# Mutations in a nanobody designed against a Tim44-like domain

The target, from a Tim44-like domain-containing protein of Pseudomonadota: MYAEIKLDIDERHGATQRTEVVTLNADVLEASEEGHRQIVSVRFHGMLREDSEQATPFDETWHLSRPADASRGWVVAGIQQNI

The starting nanobody: QVQLVESGGGLVQAGGSLRLSCAASGNLGLFNVVGWYRQTPGSQRELVATILIILGGGAGNTNYVDSVKGRFTISGDNAKNTVYLQMSSLKPEDTAVYYCNLIKINLARRGVTDYWGQGTQVTVSS

Predicted structure:
Amino acid sequence: MYAEIKLDIDERHGATQRTEVVTLNADVLEASEEGHRQIVSVRFHGMLREDSEQATPFDETWHLSRPADASRGWVVAGIQQNI
Amino acid sequence: QVQLVESGGGLVQAGGSLRLSCAASGNLGLFNVVGWYRQTPGSQRELVATILIILGGGAGNTNYVDSVKGRFTISGDNAKNTVYLQMSSLKPEDTAVYYCNLIKINLARRGVTDYWGQGTQVTVSS
């Protein structure tokens, strides 16, 4: 499953640059417990376009974790580029 | 802020069924990972099942821990901002307080914030 959305990312200092998400998909790859931590991994993938250029792919996996003892909430533990 | 309210818990005989609901309100993210967890006294909260919820879209893929596969089904109703856990073939070891958690994903800031409900008791008698 995927969703097509427009996301305006214009955070270039001193200049405006539009990055547009042409397509965006997300998949939960893993939801598990490892020792004292709970893990949720989510893959985000799709196509980006910058300033009307040709669309290019993006594909990255976010690894989320929390301690099983509930001492903290969920955090981003890492982001892996798949391409 | 996001608020989560669980409902649908109760007492049921082994082999029976229950359907839990997690109603979400407030400022949801575009992508949310909603999960059910359970906890017995003196133990940590155990992950049970997760579902990807896309605001304005349908529900995404699901994941289950092995002990509930084939017996529990997680699903979403995006129109009601509600996630369900259908529990079937219940066993005494399924007895716990069940909690809903929502992970709100912020892609632009590369961060997350999560929220918990107050829990609903499920008791399975032998």

The site is a largely hydrophobic surface of strands and adjoining loops. The nanobody's CDR1 and CDR2 loops cover target Leu24, Ala26 and Val28, while CDR3 extends across target Phe44, Trp62, Leu64 and Trp74. Residues are numbered sequentially along each chain, without an antibody scheme.

All structures and binding effects here are computed, not measured. Each mutant is made from the best design so far, called the parent, and replaces it only if predicted to bind better.

## G58S, R110V and D114N

Set against the parent, this mutant is predicted to bind far worse. In the parent, binder Arg110 forms a salt bridge with target Glu60, binder Asp114 hydrogen-bonds to the backbone of target Trp74, and binder Gly58 is peripheral. The mutant cannot be placed reliably, so the cause is unresolved.

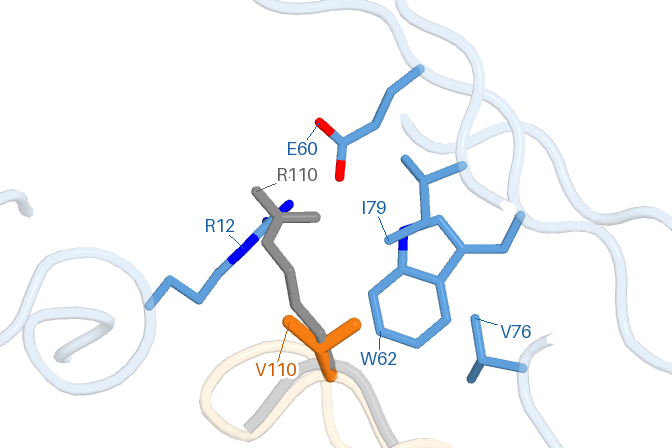
R110V is shown with the old side chain gray, the new one orange, and target Arg12, Glu60, Trp62, Val76 and Ile79 blue. Each close-up shows one of several predicted models, with close polar atoms joined by dashes; only those that persist from model to model count as bonds in the text.

## T50Y

With T50Y, modelled binding gets worse. Tyrosine meets target Ala31 as threonine does, but binder Val33, Leu47 and Asn63 lose contact with target Val40, Ser32 and Ala31, respectively. The large ring may crowd its neighbours.

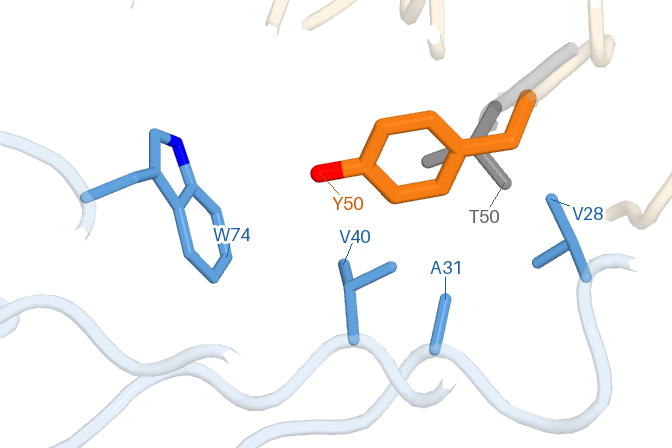
T50Y is shown with target Val28, Ala31, Val40 and Trp74.

## L107P

Predicted binding by L107P trails that of the parent. Binder Leu107 rests against target Leu24, Phe44 and Trp62, whereas proline only grazes Trp62. Proline probably lacks the reach for this hydrophobic patch and may also constrain the loop.

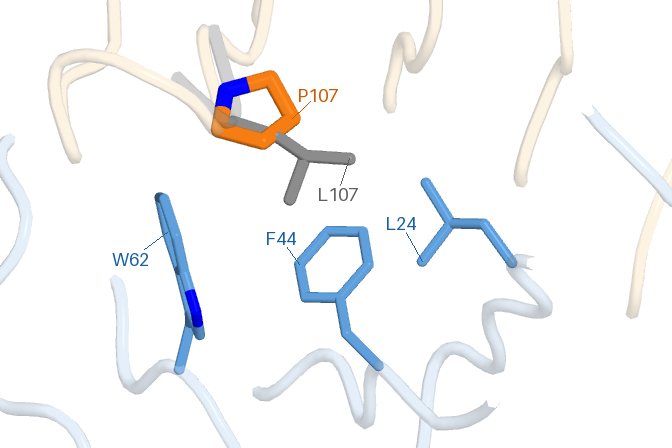
L107P is shown with target Leu24, Phe44 and Trp62.

## G29S

For G29S, the computed affinity holds about steady. Neither glycine nor serine makes a lasting target contact from this CDR1 position, and the parent is kept.

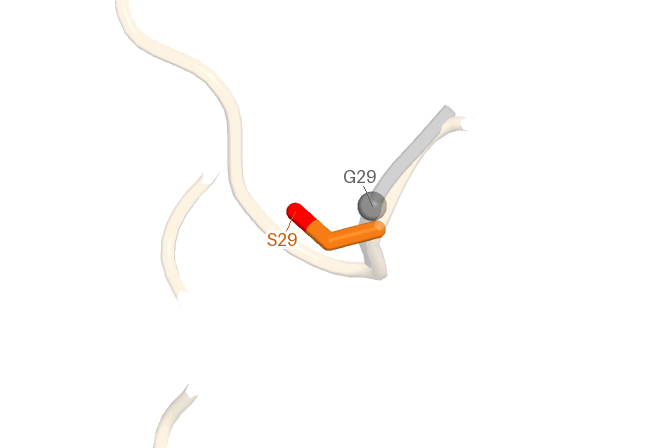
G29S is shown with no target residue near enough to draw.

## F31H, I103S and G111D

Compared with the parent, this mutant has far inferior predicted binding and no dependable pose. Binder Phe31 ordinarily lies on target Leu24, Ala26 and Phe44, and binder Ile103 on target Leu64 and Trp74, while binder Gly111 makes little contact. More polar side chains plausibly suit both hydrophobic patches poorly, although no mutation is isolated.

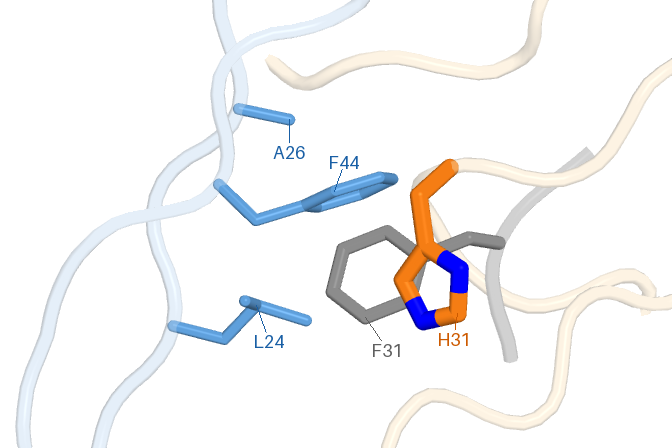
F31H is shown with target Leu24, Ala26 and Phe44.

## V33I, R110V and G111D

With these mutations, modelled binding gets better, and all three are carried forward. In CDR1, Ile33 keeps valine's contacts with target Val28 and Val40 and, being one carbon larger, also reaches Val42. Binder Val110 gives up the salt bridge but retains target Trp62 and Ile79 and adds Arg12. Binder Asp111, like glycine, only brushes the target.

Fuller nonpolar packing may explain the gain, but the credit cannot be divided. R110V and G111D, each previously part of an unfavourable mutant, are tolerated in this combination.

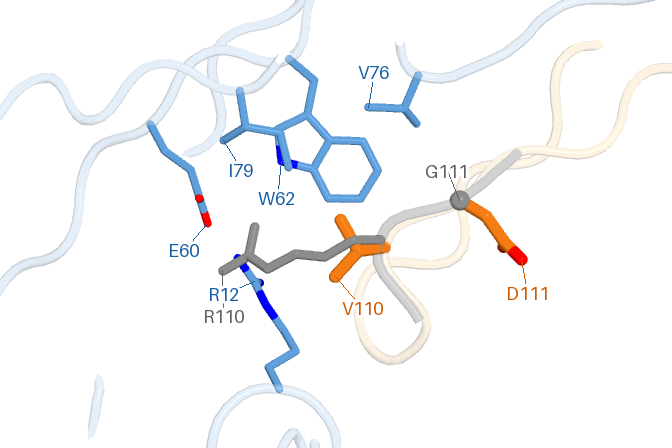
R110V and G111D are shown with target Arg12, Glu60, Trp62, Val76 and Ile79.

## L52T

Expected binding by L52T falls behind that of the new parent. Leucine at this CDR2 position spans target Ala26 and Val28, while the shorter, more polar threonine keeps only Val28. Nearby contacts rearrange, with both gains and losses. Reduced hydrophobic coverage is a likely cause.

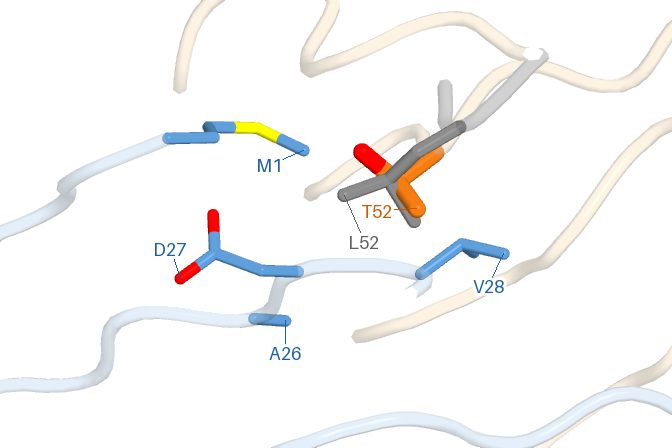
L52T is shown with target Met1, Ala26, Asp27 and Val28.

## I103L

For I103L, the predicted affinity declines. This CDR3 side chain stays on target Trp74 but exchanges Leu64 for Val40. Binder Asn101 and Asp114 lose their hydrogen bonds to target Trp74, and binder Trp116 leaves target Arg66. Because leucine and isoleucine are isomers, the position of the branch appears to matter for seating the loop.

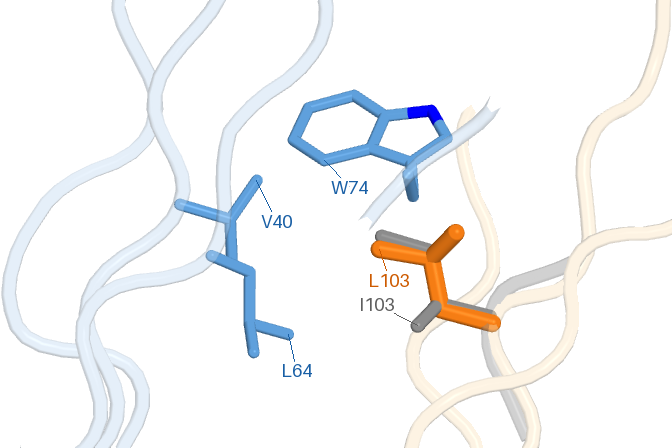
I103L is shown with target Val40, Leu64 and Trp74.

## L52K, G57L and I103T

Against the parent, this mutant is computed to bind far worse, and no reliable complex emerges. Lysine brings charge to where binder Leu52 covers target Ala26 and Val28, and threonine brings a hydroxyl to where binder Ile103 meets target Leu64 and Trp74. Either could be costly. Binder Gly57 has no stable contact to lose.

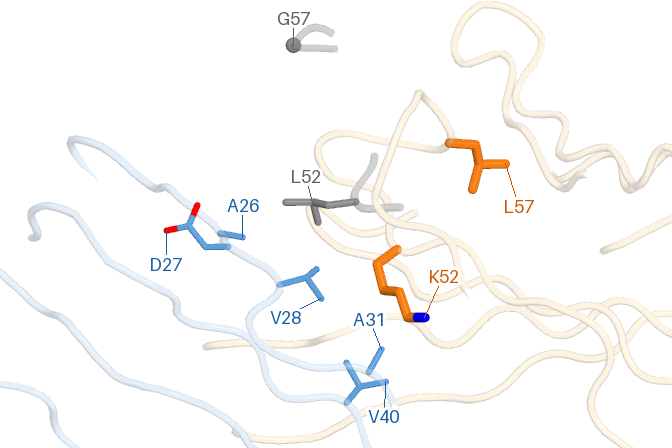
L52K and G57L are shown with target Ala26, Asp27, Val28, Ala31 and Val40.

## T50N, I54D and I105L

Here predicted binding gets better, and the mutant becomes the parent. In CDR3, Ile105 contacts target Phe44 and Trp62, whereas Leu105 contacts target Val42 and Phe44. In CDR2, Asn50 leaves target Ala31 and only skims Val28 and Val40, while position 54 has no persistent contact before or after.

Binder Asn63 gains a hydrogen bond to the backbone of target Leu29 and a contact with Glu30, although binder Tyr37 and Leu47 lose some packing. The new bond or leucine's fit could contribute, but the three mutations are not separated.

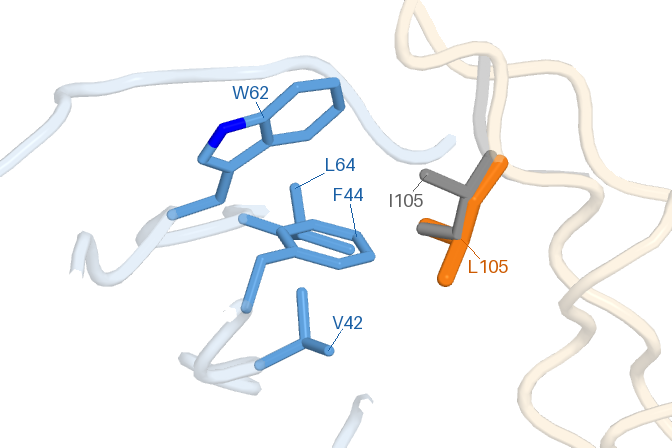
I105L is shown with target Val42, Phe44, Trp62 and Leu64.

## L52A, G57K and L107N

Computed binding by this mutant lags far behind the parent's, and its placement is uncertain. It removes binder Leu52 from target Ala26, Asp27 and Val28, and binder Leu107 from target Leu24, Phe44 and Trp62. Small alanine and polar asparagine probably cannot replace that packing. The effect of binder Lys57 is unknown.

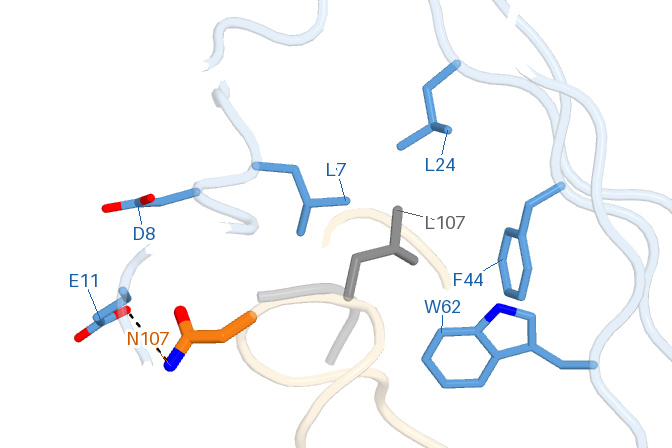
L107N is shown with target residues including Leu24, Phe44 and Trp62.

## I51V, L52F and G57D

For this CDR2 mutant, the expected affinity declines sharply. Binder Phe52 keeps target Ala26 and Val28 and extends to Val42 and Phe44, while binder positions 51 and 57 still make little or no contact. However, binder Phe31 loses target Ala26 and Phe44, and binder Leu105 moves from target Val42 to Trp62. The new ring may compete for surface that its neighbours already cover.

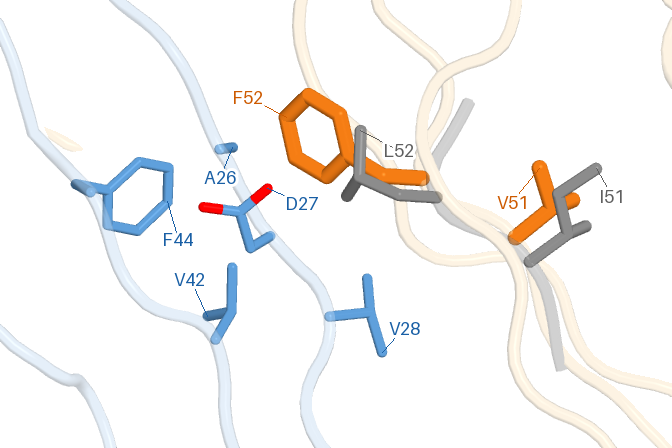
L52F and I51V are shown with target Ala26, Asp27, Val28, Val42 and Phe44.

## G57R, L107T and D114S

Relative to the parent, this mutant has far inferior modelled binding. Binder Thr107 keeps target Phe44 and hydrogen-bonds to Asp8, but releases Leu24 and Trp62. Binder Ser114 lacks aspartate's hydrogen bond to the target Trp74 backbone, and binder Arg57 scarcely reaches the target. The new polar contact apparently does not offset these losses.

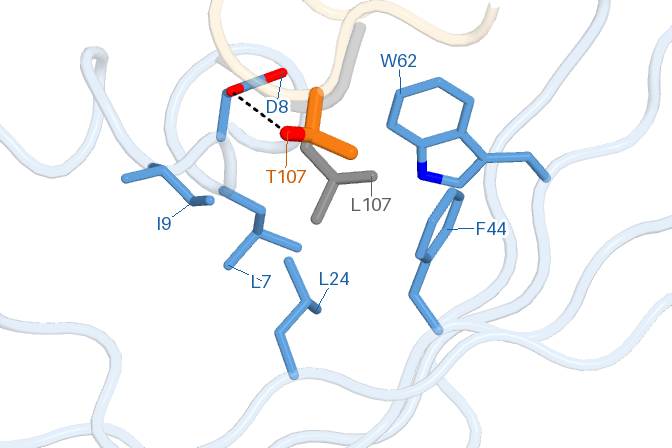
L107T is shown with target residues including Asp8, Leu24, Phe44 and Trp62.

## L107F

With L107F, predicted binding gets better, and the mutation is carried forward. Phenylalanine retains leucine's contacts with target Leu24, Phe44 and Trp62 and adds Val21 and Phe58, although binder Val110 loses target Arg12. A larger, flat hydrophobe seems to fill this aromatic patch more completely, consistent with the poorer mutants carrying proline, asparagine or threonine here.

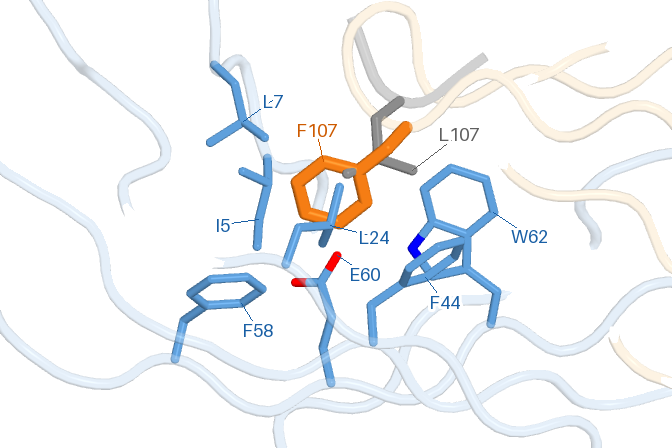
L107F is shown with target residues including Leu24, Phe44, Phe58 and Trp62.

## F107Q, D111Y and V112I

Modelled binding by this mutant falls far short of the parent's, with no trustworthy pose. Polar glutamine replaces binder Phe107 in the aromatic patch, a plausible source of the loss. Added bulk at the binder's peripheral Asp111, or at its Val112 against target Leu64, Trp74 and Val75, may also contribute.

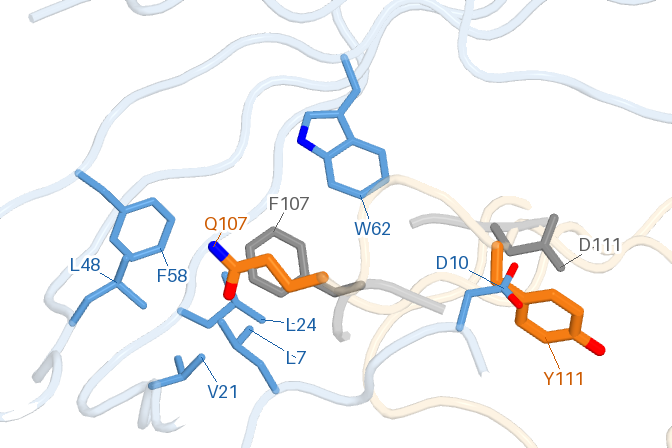
F107Q and D111Y are shown with target residues including Val21, Leu24, Phe58 and Trp62.

## F31V, N50F and V110N

For this mutant, the computed affinity drops steeply, and the nanobody shifts on the target. Binder position 31 trades target Leu24, Asn25 and Ala26 for Phe44, binder Phe50 settles on target Val28 and Ala31, and binder position 110 moves from target Trp62 to Ile79. Binder Ile33 loses target Val28, Val40 and Val42. As with T50Y, a ring at position 50 may displace nearby packing, though the other mutations could share the blame.

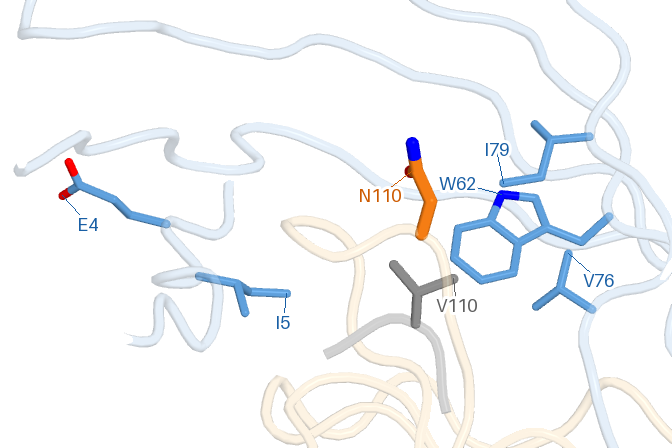
V110N is shown with target residues including Trp62, Val76 and Ile79.

## L105Q

Set beside the parent, L105Q is predicted to bind far worse. Glutamine keeps target Phe44 but loses Val42, and binder Ile33 loses target Val28. New contacts near the target's N terminus do not appear to compensate. Placing an amide against this nonpolar surface probably sheds water without supplying hydrogen-bond partners.

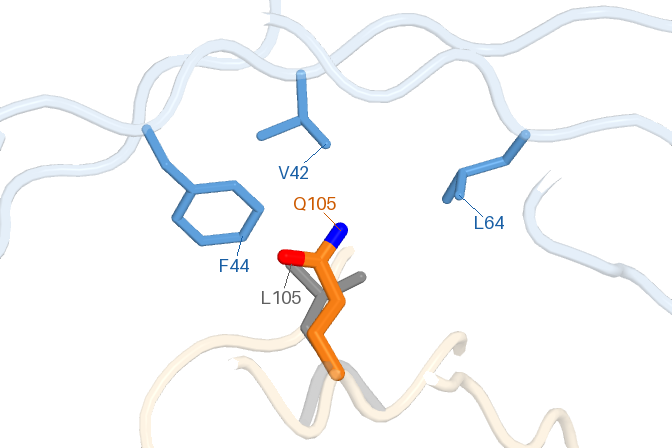
L105Q is shown with target Val42, Phe44 and Leu64.

## N101M

With N101M, expected binding stays about where it was, so the parent is kept. This CDR3 residue exchanges a hydrogen bond to target Trp74 for packing against it, and the two interactions may be of similar value.

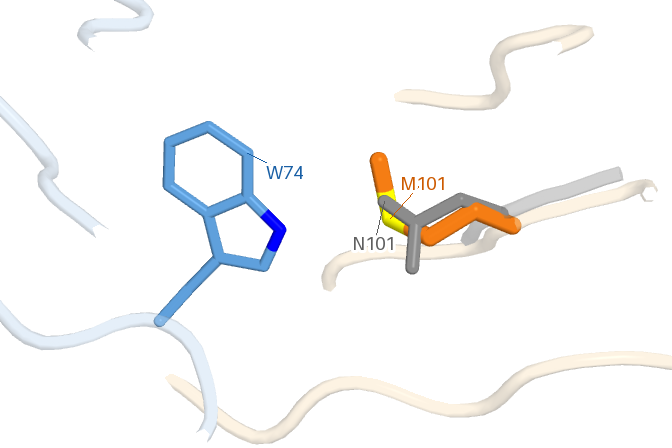
N101M is shown with target Trp74.

## The resulting design and the target's preferences

The best design is the L107F mutant, which also carries V33I, T50N, I54D, I105L, R110V and G111D. It is predicted to bind far better than the starting nanobody, with a confidently modelled interface.

Its sequence: QVQLVESGGGLVQAGGSLRLSCAASGNLGLFNIVGWYRQTPGSQRELVANILIDLGGGAGNTNYVDSVKGRFTISGDNAKNTVYLQMSSLKPEDTAVYYCNLIKLNFARVDVTDYWGQGTQVTVSS

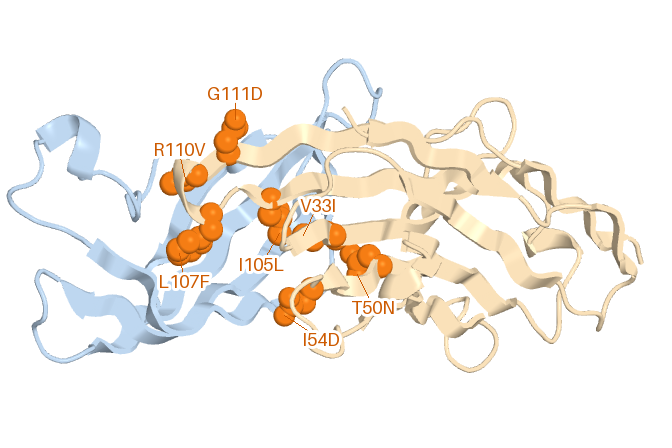
The whole complex is shown with the target pale blue, the binder pale orange, and side chains that differ from the start as orange spheres.

The predictions favour closely fitted hydrophobic side chains across the target's strands. Binder position 107 does best with phenylalanine, against target Val21, Leu24, Phe44, Phe58 and Trp62. Binder Leu105 and Ile33 together cover target Val28, Val40, Val42 and Phe44, with binder Phe31 and Leu52 alongside at target Ala26. Around target Leu64 and Trp74, the favoured design keeps binder Ile103 and Val112, and even leucine is a poorer fit at 103.

Hydrogen bonds from binder Asn61, Asn63 and Asp114 to the target backbone accompany this packing. The salt bridge from binder position 110 appears dispensable, and binder positions 29 and 101 tolerate the replacements tried. The predictions argue against small or polar residues at binder positions 52 and 107, a polar residue at 105, and aromatic bulk at 50. On evidence from combined mutations only, they also disfavour a ring at 52, polarity at 103 and replacement of binder Phe31.